The starting design was a 114-residue nanobody modelled against the bacterial sporulation protein YabP. All structures and binding effects described here were computed, and none was measured.

Target sequence: MEEKVRVKRPHRLNMEDRKRIDFTGITDVVSFDPVKVVLESDYGHITIKGEGLHVNRLSVEKGELDLDGRVDSVCYSEAGMKNKQDSFMSRLLR

Starting design: QVQLVESGGGLVQVGGSLRLSCVVSGSVSSRPILGWYRQAPGKRREMVADILDTGVASYAGSVKGRFTISRDNAKKTSYLQMNNVKPEDTGVYYCRLVNDRQYWGQGTQVTVSS

This is the structural model for those sequences.
């Protein structure tokens, strides 16, 4: 494994009327159900809570996902970050 | 070019069981979500179950604990096991595939009789 300079995928979120969210920069879908969807991105986990949530379009290769339903919250977290990034964060805090 | 073909529908007695199958044919270029929706006469098509290529599944509240979705990625097939069926489960069941687009099957009729 050579040293990789990983280019983060551009990430965008476009929400319409709290009824639809279009995402770019999604690297995986961790879990979903009608009240909670958890996505991965290069900027962390994204937790969407709501009601009647369902996925209308998904391309993992293109990093695109369209979600429908009533959206109550969208929350980013650092959960699922790779172990090597913990090393960089330690150096950054110095 | 992508076709979804449902099978296994028919008449089933209240409390009985039925297994639906959906075979995907054609070229699919991404990791699709497979699912089942249903439509009763005079009602909107509603979600029944969805399943990721990883096997993670989601269910409508009305079928949770009674229905099970599964998939065989090598056979490009999804299954819906319907147990303890109720009269309100009557309707046309559609297979759904989601990637860059949505694809639907033609539907298979499930009729629950007493």
């Amino acid at each position: 494994m050579e040293e990789k300079v990983r280019v983060k995928r551009p990430h965008r979120l476009n929400m319409e009327d709290r009824k639809r969210i279009d995402f770019t920069g999604i690297t995986d879908v961790v879990s979903f159900d009608p009240v909670k969807v958890v996505l991965e991105s290069d900027y962390g986990h994204i937790t969407i809570k709501g009601e009647g949530l369902h996925v209308n379009r998904l391309s993992v290769e293109k990093g695109e996902l369209d979600l429908d339903g009533r959206v109550d919250s969208v929350c980013y977290s650092e959960a699922g970050m790779k172990n090597k990034q913990d090393s960089f964060m330690s150096r950054l805090l110095r | 070019q992508v076709q979804l073909v449902e099978s296994g529908g028919g008449l089933v007695q209240v409390g009985g069981s039925l297994r639906l199958s959906c075979v995907v044919s054609g070229s699919v270029s991404s990791r699709p979500i497979l699912g089942w929706y249903r439509q009763a006469p005079g009602k909107r098509r509603e979600m029944v179950a969805d399943i990721l290529d990883t096997g993670v599944a989601s269910y409508a509240g009305s079928v949770k604990g009674r229905f099970t979705i599964s998939r065989d990625n090598a056979k490009k097939t999804s299954y819906l096991q319907m147990n303890n069926v109720k009269p309100e489960d009557t309707g046309v069941y559609y297979c759904r595939l989601v990637n860059d687009r949505q694809y639907w099957g033609q539907g298979t009729q499930v009729t629950v009789s007493s």

Residues were numbered sequentially along each chain, not by an antibody scheme. The nanobody lay across two stretches of YabP strand. On one side, its CDR2 residues Asp50, Leu52 and Ser58 gathered around target Phe32. On the other, CDR3 ran along target residues 55 to 59: Arg96 hydrogen-bonded to target Asn56 and the backbone of target Val55, Val98 rested on target Asn56 and Arg57, Asn99 paired backbone to backbone with target Leu58, and Asp100 reached target Ser59 and Lys62. From CDR1, Ile33 met target Val55 and Leu58.

A script chose the replacements, and each round applied them to the best design so far, called the template.

In round 1, the predicted effect of R31I, D50E and Q102L on YabP binding was highly favorable. In CDR1, Ile31 gave up the arginine's salt bridge to target Asp28 and its contact with target Val60, while neighbouring Pro32 settled onto target Leu58 and Val60. Glu50 stayed against target Phe32, Leu102 largely withdrew from target Asn56, and Ser58 gained a hydrogen bond to target Asp33. The new nonpolar contact may have outweighed the lost salt bridge, but no single replacement could be credited. All three entered the template.

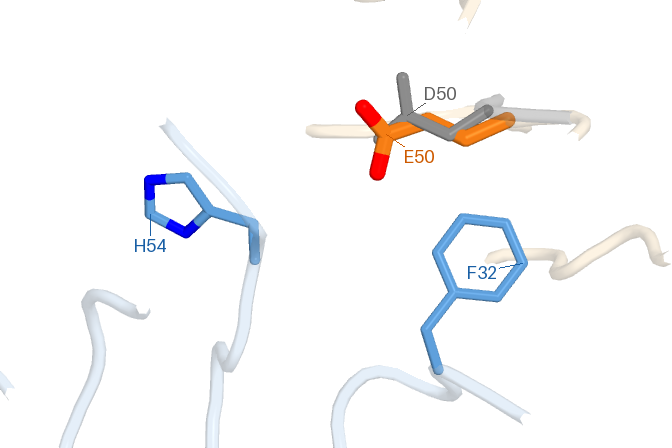
D50E is shown near target Phe32 and His54, with the old side chain gray, the new one orange and target residues blue. Throughout, dashed lines are the polar contacts of just the one model drawn; only those that persist from model to model count as bonds in the text.

The P32I, A57Q and V98W variant of round 2 was predicted to be a far weaker binder than the template. Pro32 had lain against target Leu58 and Val60, and Val98 against target Val55, Asn56 and Arg57, whereas Ala57 in CDR2 was peripheral. The variant could not be placed reliably and was dropped. Tryptophan may have been too large for the valine's place along the strand.

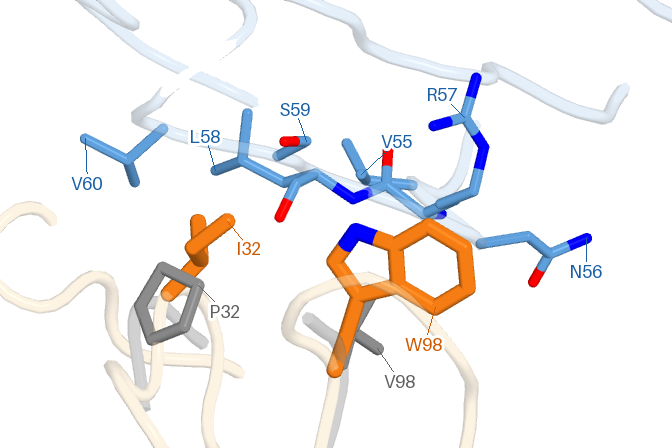
V98W and P32I are laid onto the earlier pose beside target Val55 through Val60.

For V56G, in round 3, the prediction was that the variant bound YabP worse. Val56 in CDR2 had leaned on target Phe32, which glycine hardly reached. Ser58 also lost its hydrogen bond to target Asp33, and a new backbone bond between Asp100 and target Leu58 did not compensate. This lone replacement suggested that a nonpolar side chain here helped cover the aromatic ring. Valine was retained.

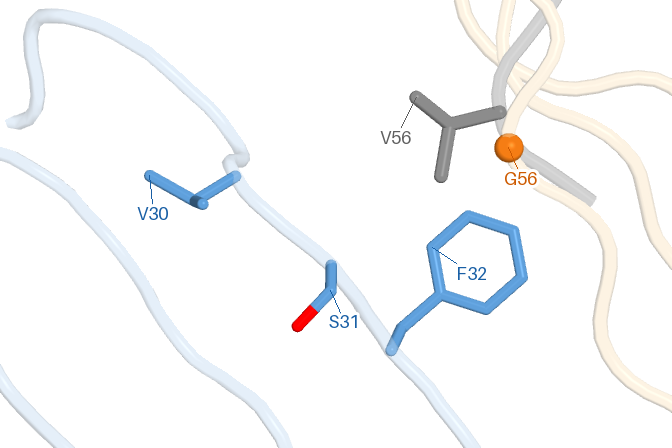
V56G is shown beside target Val30, Ser31 and Phe32.

Carrying S58Q, N99L and D100E in round 4, the nanobody was expected to bind much more weakly than the template. All three original residues had made hydrogen bonds: Ser58 to target Asp33 and the Phe32 backbone, Asn99 to the backbone of target Leu58, and Asp100 to target Ser59. No dependable pose emerged, and the set was discarded. Larger side chains may have upset these short-range bonds in CDR2 and CDR3 at once.

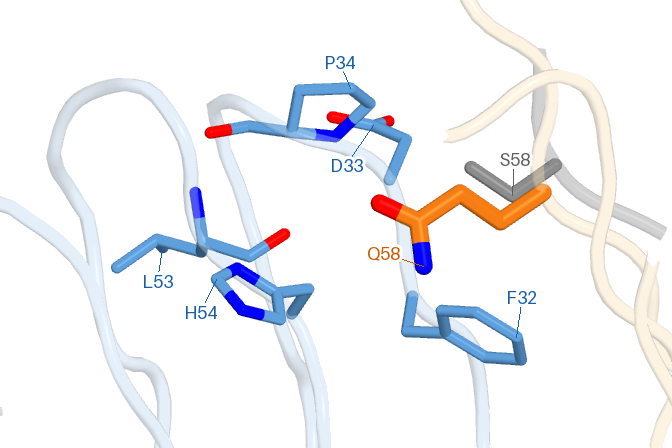
S58Q is shown near target Phe32, Asp33 and Pro34.

In round 5, L52T, V56F and Y59W were computed to be strongly unfavorable. Within CDR2, Leu52 had covered target Val29 and Phe32, Val56 had adjoined the same ring, and Tyr59 had only grazed target Asp33 and Pro34. The variant's position was uncertain, so a loss of nonpolar cover from threonine, or crowding by the larger rings, remained conjecture. The template stood.

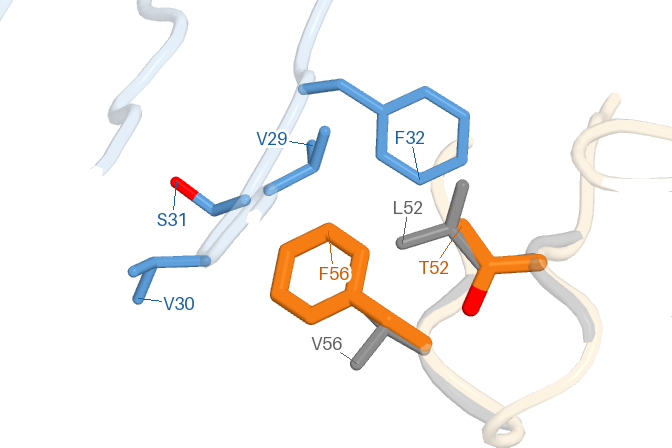
V56F and L52T are laid onto the earlier pose beside target Val29 through Phe32.

The I51V, L52V and A57L variant of round 6 was modelled as a weaker binder than the template. The nanobody shifted: Val52 met target Val55 instead of target Val29 and Phe32, Val51 lost the isoleucine's faint contact with that ring, and Leu57 brushed target Leu58. Shortening residue 52 may have loosened the hold of CDR2 on its patch, although this was not tested alone. None of the three was kept.

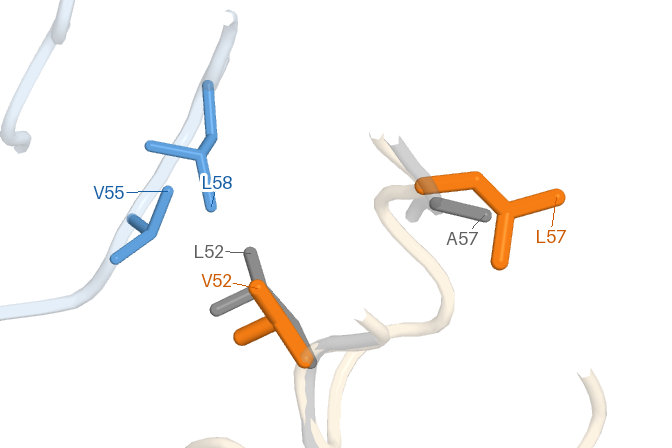
L52V and A57L are shown near target Val55 and Leu58, with the old binder laid onto the new pose.

For E50D, V56A and D100E, in round 7, the computed result was poorer binding. Asp50 still contacted target Phe32, and Glu100 preserved the hydrogen bond to target Ser59. Ala56, however, scarcely reached target Phe32, and the bond from Ser58 to target Asp33 disappeared. The resemblance to V56G pointed to the smaller residue 56 as the likely cause. The template was unchanged.

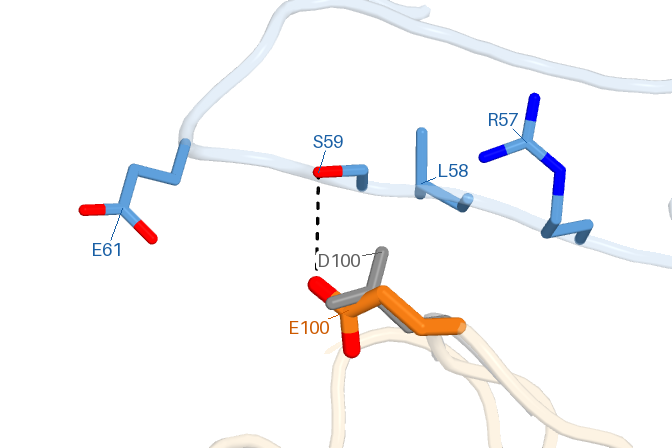
D100E is shown near target Arg57, Leu58, Ser59 and Glu61.

With I51M, R96P and L102N in round 8, the nanobody was predicted to be a far weaker binder than the template. Ile51 and Leu102 had been marginal, but Arg96 had tied CDR3 to target Val55 and Asn56. Proline cannot donate those hydrogen bonds and also constrains the backbone, which plausibly explained why no credible pose was found. The variant was set aside.

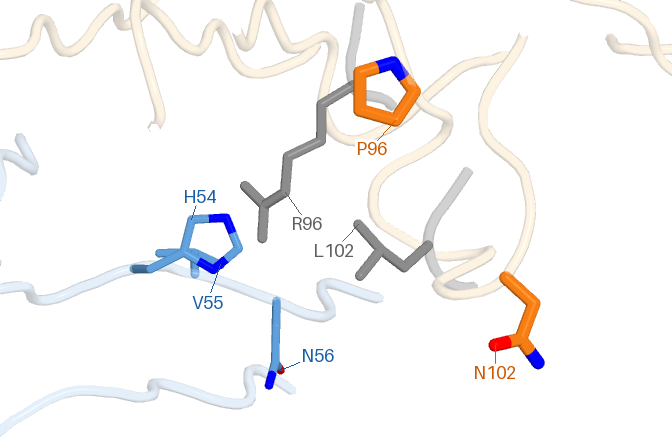
R96P and L102N are shown beside target His54, Val55 and Asn56.

In round 9, the modelled effect of E50D, V56L and A57T was favorable. Leu56 kept the contact with target Phe32 and extended to target Val29. Asp50 remained on the ring and Thr57 remained peripheral, while Pro32 lost touch with target Val60. Given the results with glycine and alanine, the longer aliphatic reach of Leu56 was the likeliest contributor, though it was not isolated. This variant became the template.

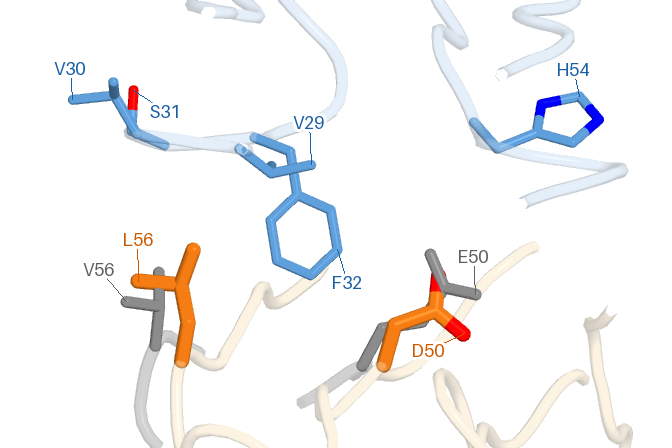
V56L and E50D are shown with target Val29 through Phe32 and His54.

The L56I, Y59W and N99W variant of round 10 was expected to bind far more weakly than the template. Leu56 had spanned target Val29 and Phe32, Tyr59 had skimmed target Pro34, and Asn99 had paired with target Leu58. Without a trustworthy pose, the effect of isoleucine's branching near the backbone could not be separated from the bulk of the tryptophans. Nothing was carried forward.

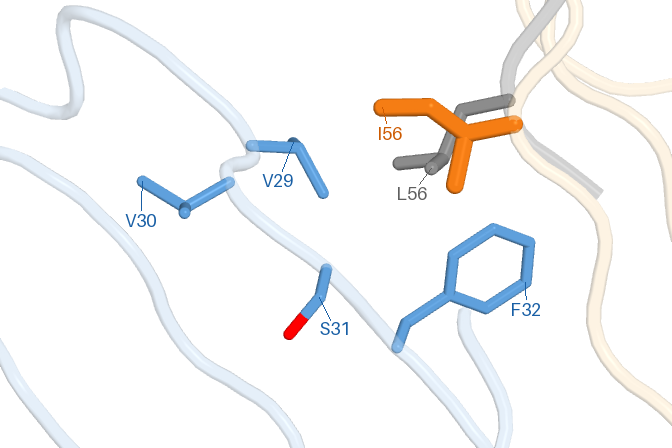
L56I is shown beside target Val29 through Phe32.

For P32Y, D50M and N99Q, in round 11, the prediction was much worse binding. The nanobody adopted a different pose, in which the backbone of Gln99 bonded to target Phe32 rather than target Leu58. Met50 had left the aromatic ring, and Tyr32 made no lasting contact, whereas proline had rested on target Leu58. The original arrangement apparently could not accommodate these larger residues together, and the template was retained.

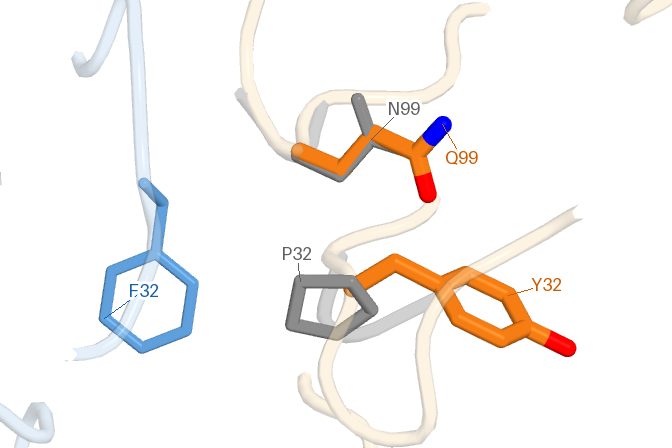
N99Q and P32Y are shown with target Phe32, the old binder being laid onto the new pose.

Carrying I33L alone in round 12, the nanobody was predicted to be a stronger binder than the template. Ile33 in CDR1 had contacted target Val55 and Leu58, while leucine lay against target Val55 only. The contacts therefore did not explain the gain, although leucine's different branching may have fitted this nonpolar surface with less strain. Leu33 joined the template.

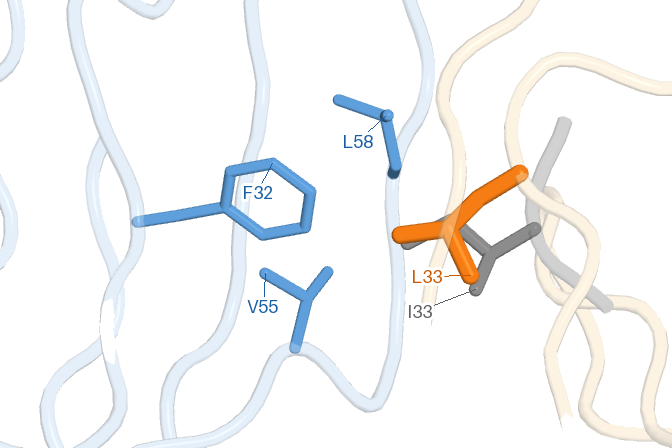
I33L is shown among target Phe32, Val55 and Leu58.

In round 13, L102M had essentially no computed effect on binding. Methionine, near the end of CDR3, lay against target Asn56, which leucine had only brushed, and Leu56 picked up target Ser31. Meanwhile, Arg96 lost its hydrogen bond to target Asn56, and Val98 its contact with target Val55. Gains and losses seemed to cancel, and Leu102 stayed.

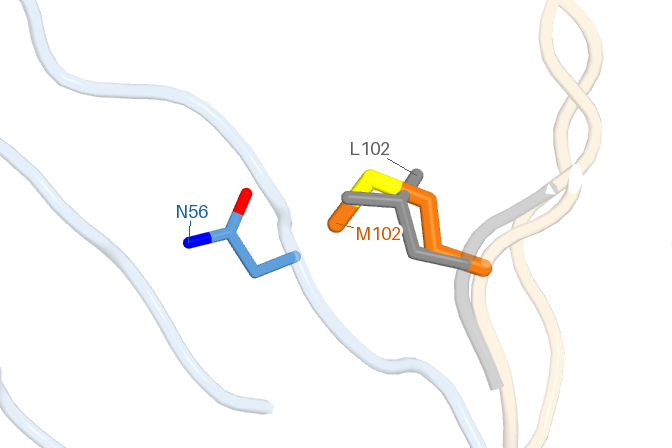
L102M is shown next to target Asn56.

The P32L, S58L and D100M variant of round 14 was modelled as a far weaker binder than the template. In that template, Pro32 rested on target Leu58, Ser58 hydrogen-bonded to the backbone of target Phe32, and Asp100 now formed a salt bridge with target Arg57. Nonpolar side chains could supply neither polar interaction, perhaps explaining why the variant found no convincing placement. It was discarded.

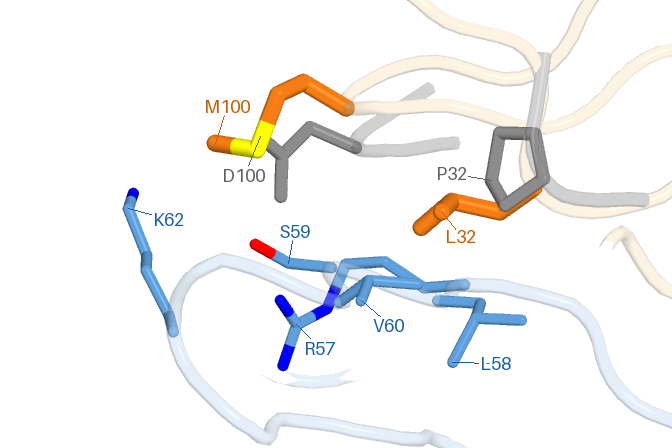
D100M and P32L are laid onto the earlier pose near target Arg57 through Val60 and Lys62.

For D50V, S58N and Y59V, in round 15, the expectation was far poorer binding to YabP. Asp50 and Ser58 had flanked target Phe32, with Tyr59 at the margin by target Pro34. The new contacts could not be assigned with confidence. Asparagine is polar but larger than serine and may not have fitted so near the target backbone, though either valine could also have disturbed CDR2. The template stood.

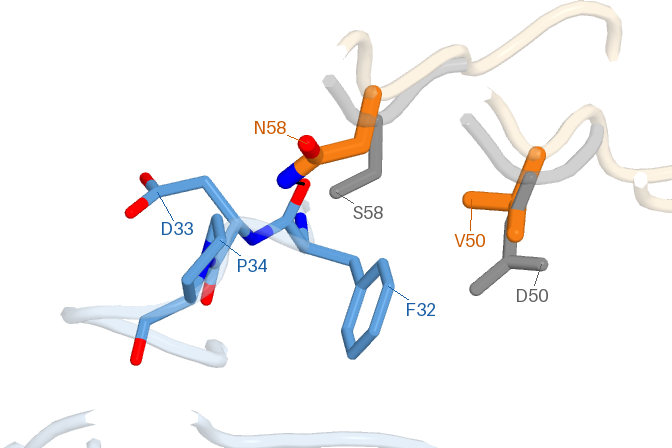
S58N and D50V are shown beside target Phe32, Asp33 and Pro34.

With N99P in round 16, the nanobody was computed to be a much weaker binder than the template. The backbone hydrogen bond to target Leu58 vanished, consistent with proline's lack of an amide hydrogen. Losses spread along CDR3, taking in the Arg96 bond to target Asn56, the Val98 contact with target Val55 and the Asp100 salt bridge to target Arg57. A new hydrogen bond from framework Tyr37 to target His54 did not offset them. The backbone pairing thus appeared to align the whole loop, and Asn99 was kept.

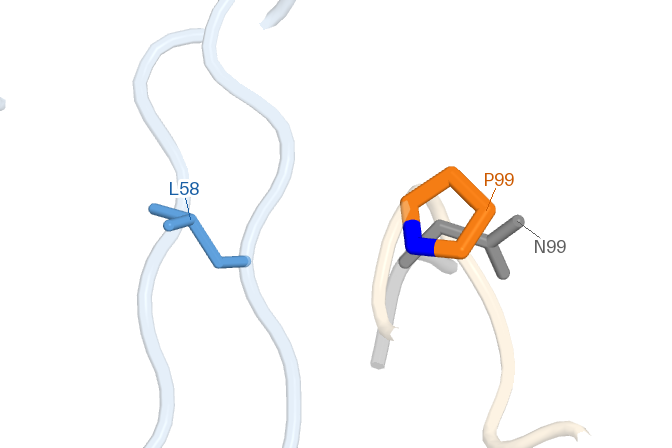
N99P is shown next to target Leu58.

In round 17, T54P, R96P and D100P were predicted to be highly unfavorable. Thr54 in CDR2 had made no stable contact, but Arg96 had bonded to target Val55 and Asn56, and Asp100 had paired with target Arg57. The prolines removed both charged side chains and may also have distorted the loops. The variant had no reliable pose and was not adopted.

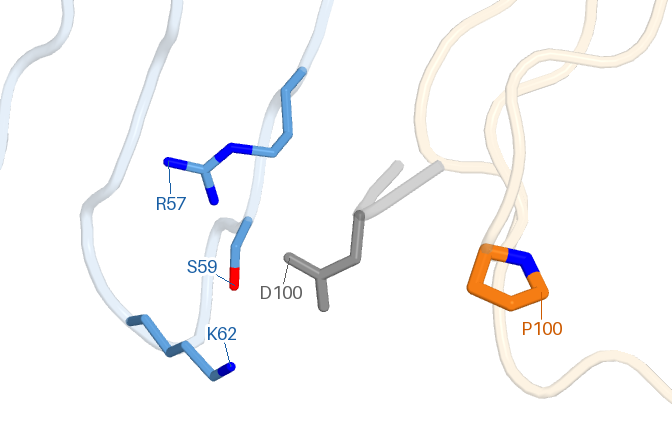
D100P is laid onto the earlier pose near target Arg57, Ser59 and Lys62.

The D53P, L56M and N99Y variant of round 18 was expected to be a much weaker binder than the template. Asp53 had no steady partner, whereas Leu56 had covered target Val29 and Phe32, and Asn99 had paired with target Leu58. With the pose unresolved, the cause stayed open: proline may have bent CDR2, methionine may have fitted less snugly, or tyrosine may have crowded CDR3. The template was unchanged.

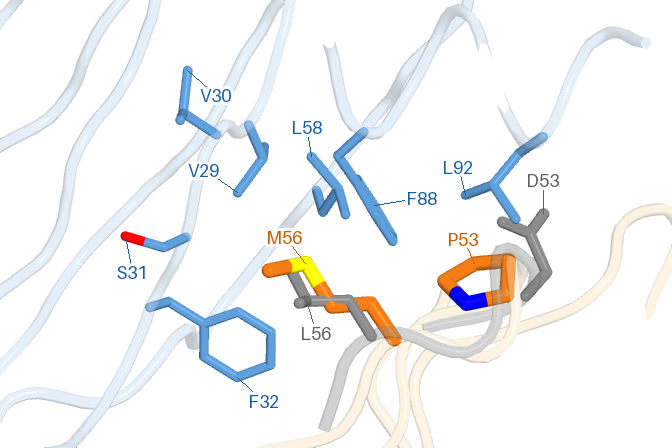
L56M and D53P are shown with target Val29 through Phe32, Leu58, Phe88 and Leu92.

For T54V, L56P and S58F, in round 19, the modelled outcome was far worse binding. Val54 gained contacts with target Phe88, Arg91 and Leu92 near the C-terminus, including a backbone hydrogen bond to that arginine. However, Pro56 left the target, and Phe58 lay on target Ser31 and Phe32 without the serine's hydrogen bond. Leu52 also lost target Phe32, and Arg96 its bond to target Asn56. The added contacts apparently could not make up for damage to the central site, and the variant was dropped.

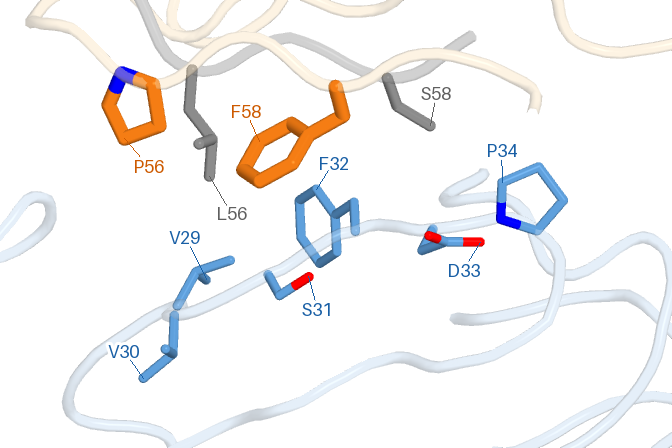
S58F and L56P are shown beside target Val29 through Pro34.

The best design overall was the template from round 12. It carried R31I, I33L, V56L, A57T and Q102L, with position 50 returned to aspartate. Its interface was modelled with confidence, and it was predicted to bind far better than the starting design.

Final design: QVQLVESGGGLVQVGGSLRLSCVVSGSVSSIPLLGWYRQAPGKRREMVADILDTGLTSYAGSVKGRFTISRDNAKKTSYLQMNNVKPEDTGVYYCRLVNDRLYWGQGTQVTVSS

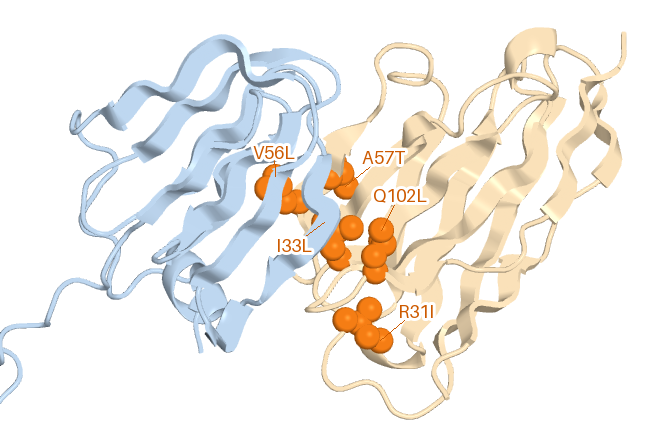
The final complex is shown with YabP pale blue, the nanobody pale orange and the side chains that differ from the start as orange spheres.

Taken together, the predictions favored a binder that combined nonpolar cover of target Val29 and Phe32 with hydrogen bonding along target residues 55 to 58. At the first patch they favored leucines at binder positions 52 and 56, a small hydrogen-bonding serine at 58, and either aspartate or glutamate at 50. Along the strand they favored Arg96 as a hydrogen-bond donor, a compact Val98, Asn99 with its backbone free to pair with target Leu58, and an acidic residue at 100. In CDR1, Pro32 and Leu33 supplied nonpolar contact with target Leu58 and Val55, while framework Tyr37 and Met47 bordered the site at target His54 and Pro34. The salt bridge from binder position 31 was dispensable, and position 102 accepted leucine or methionine.

The clearest things to avoid, each seen in isolation, were proline at binder position 99 and removal of the side chain at 56. The predictions also disfavored shortening residue 52, enlarging residues 32, 58, 98 or 99, and introducing prolines elsewhere in CDR2 or CDR3, although that evidence came only from combined replacements.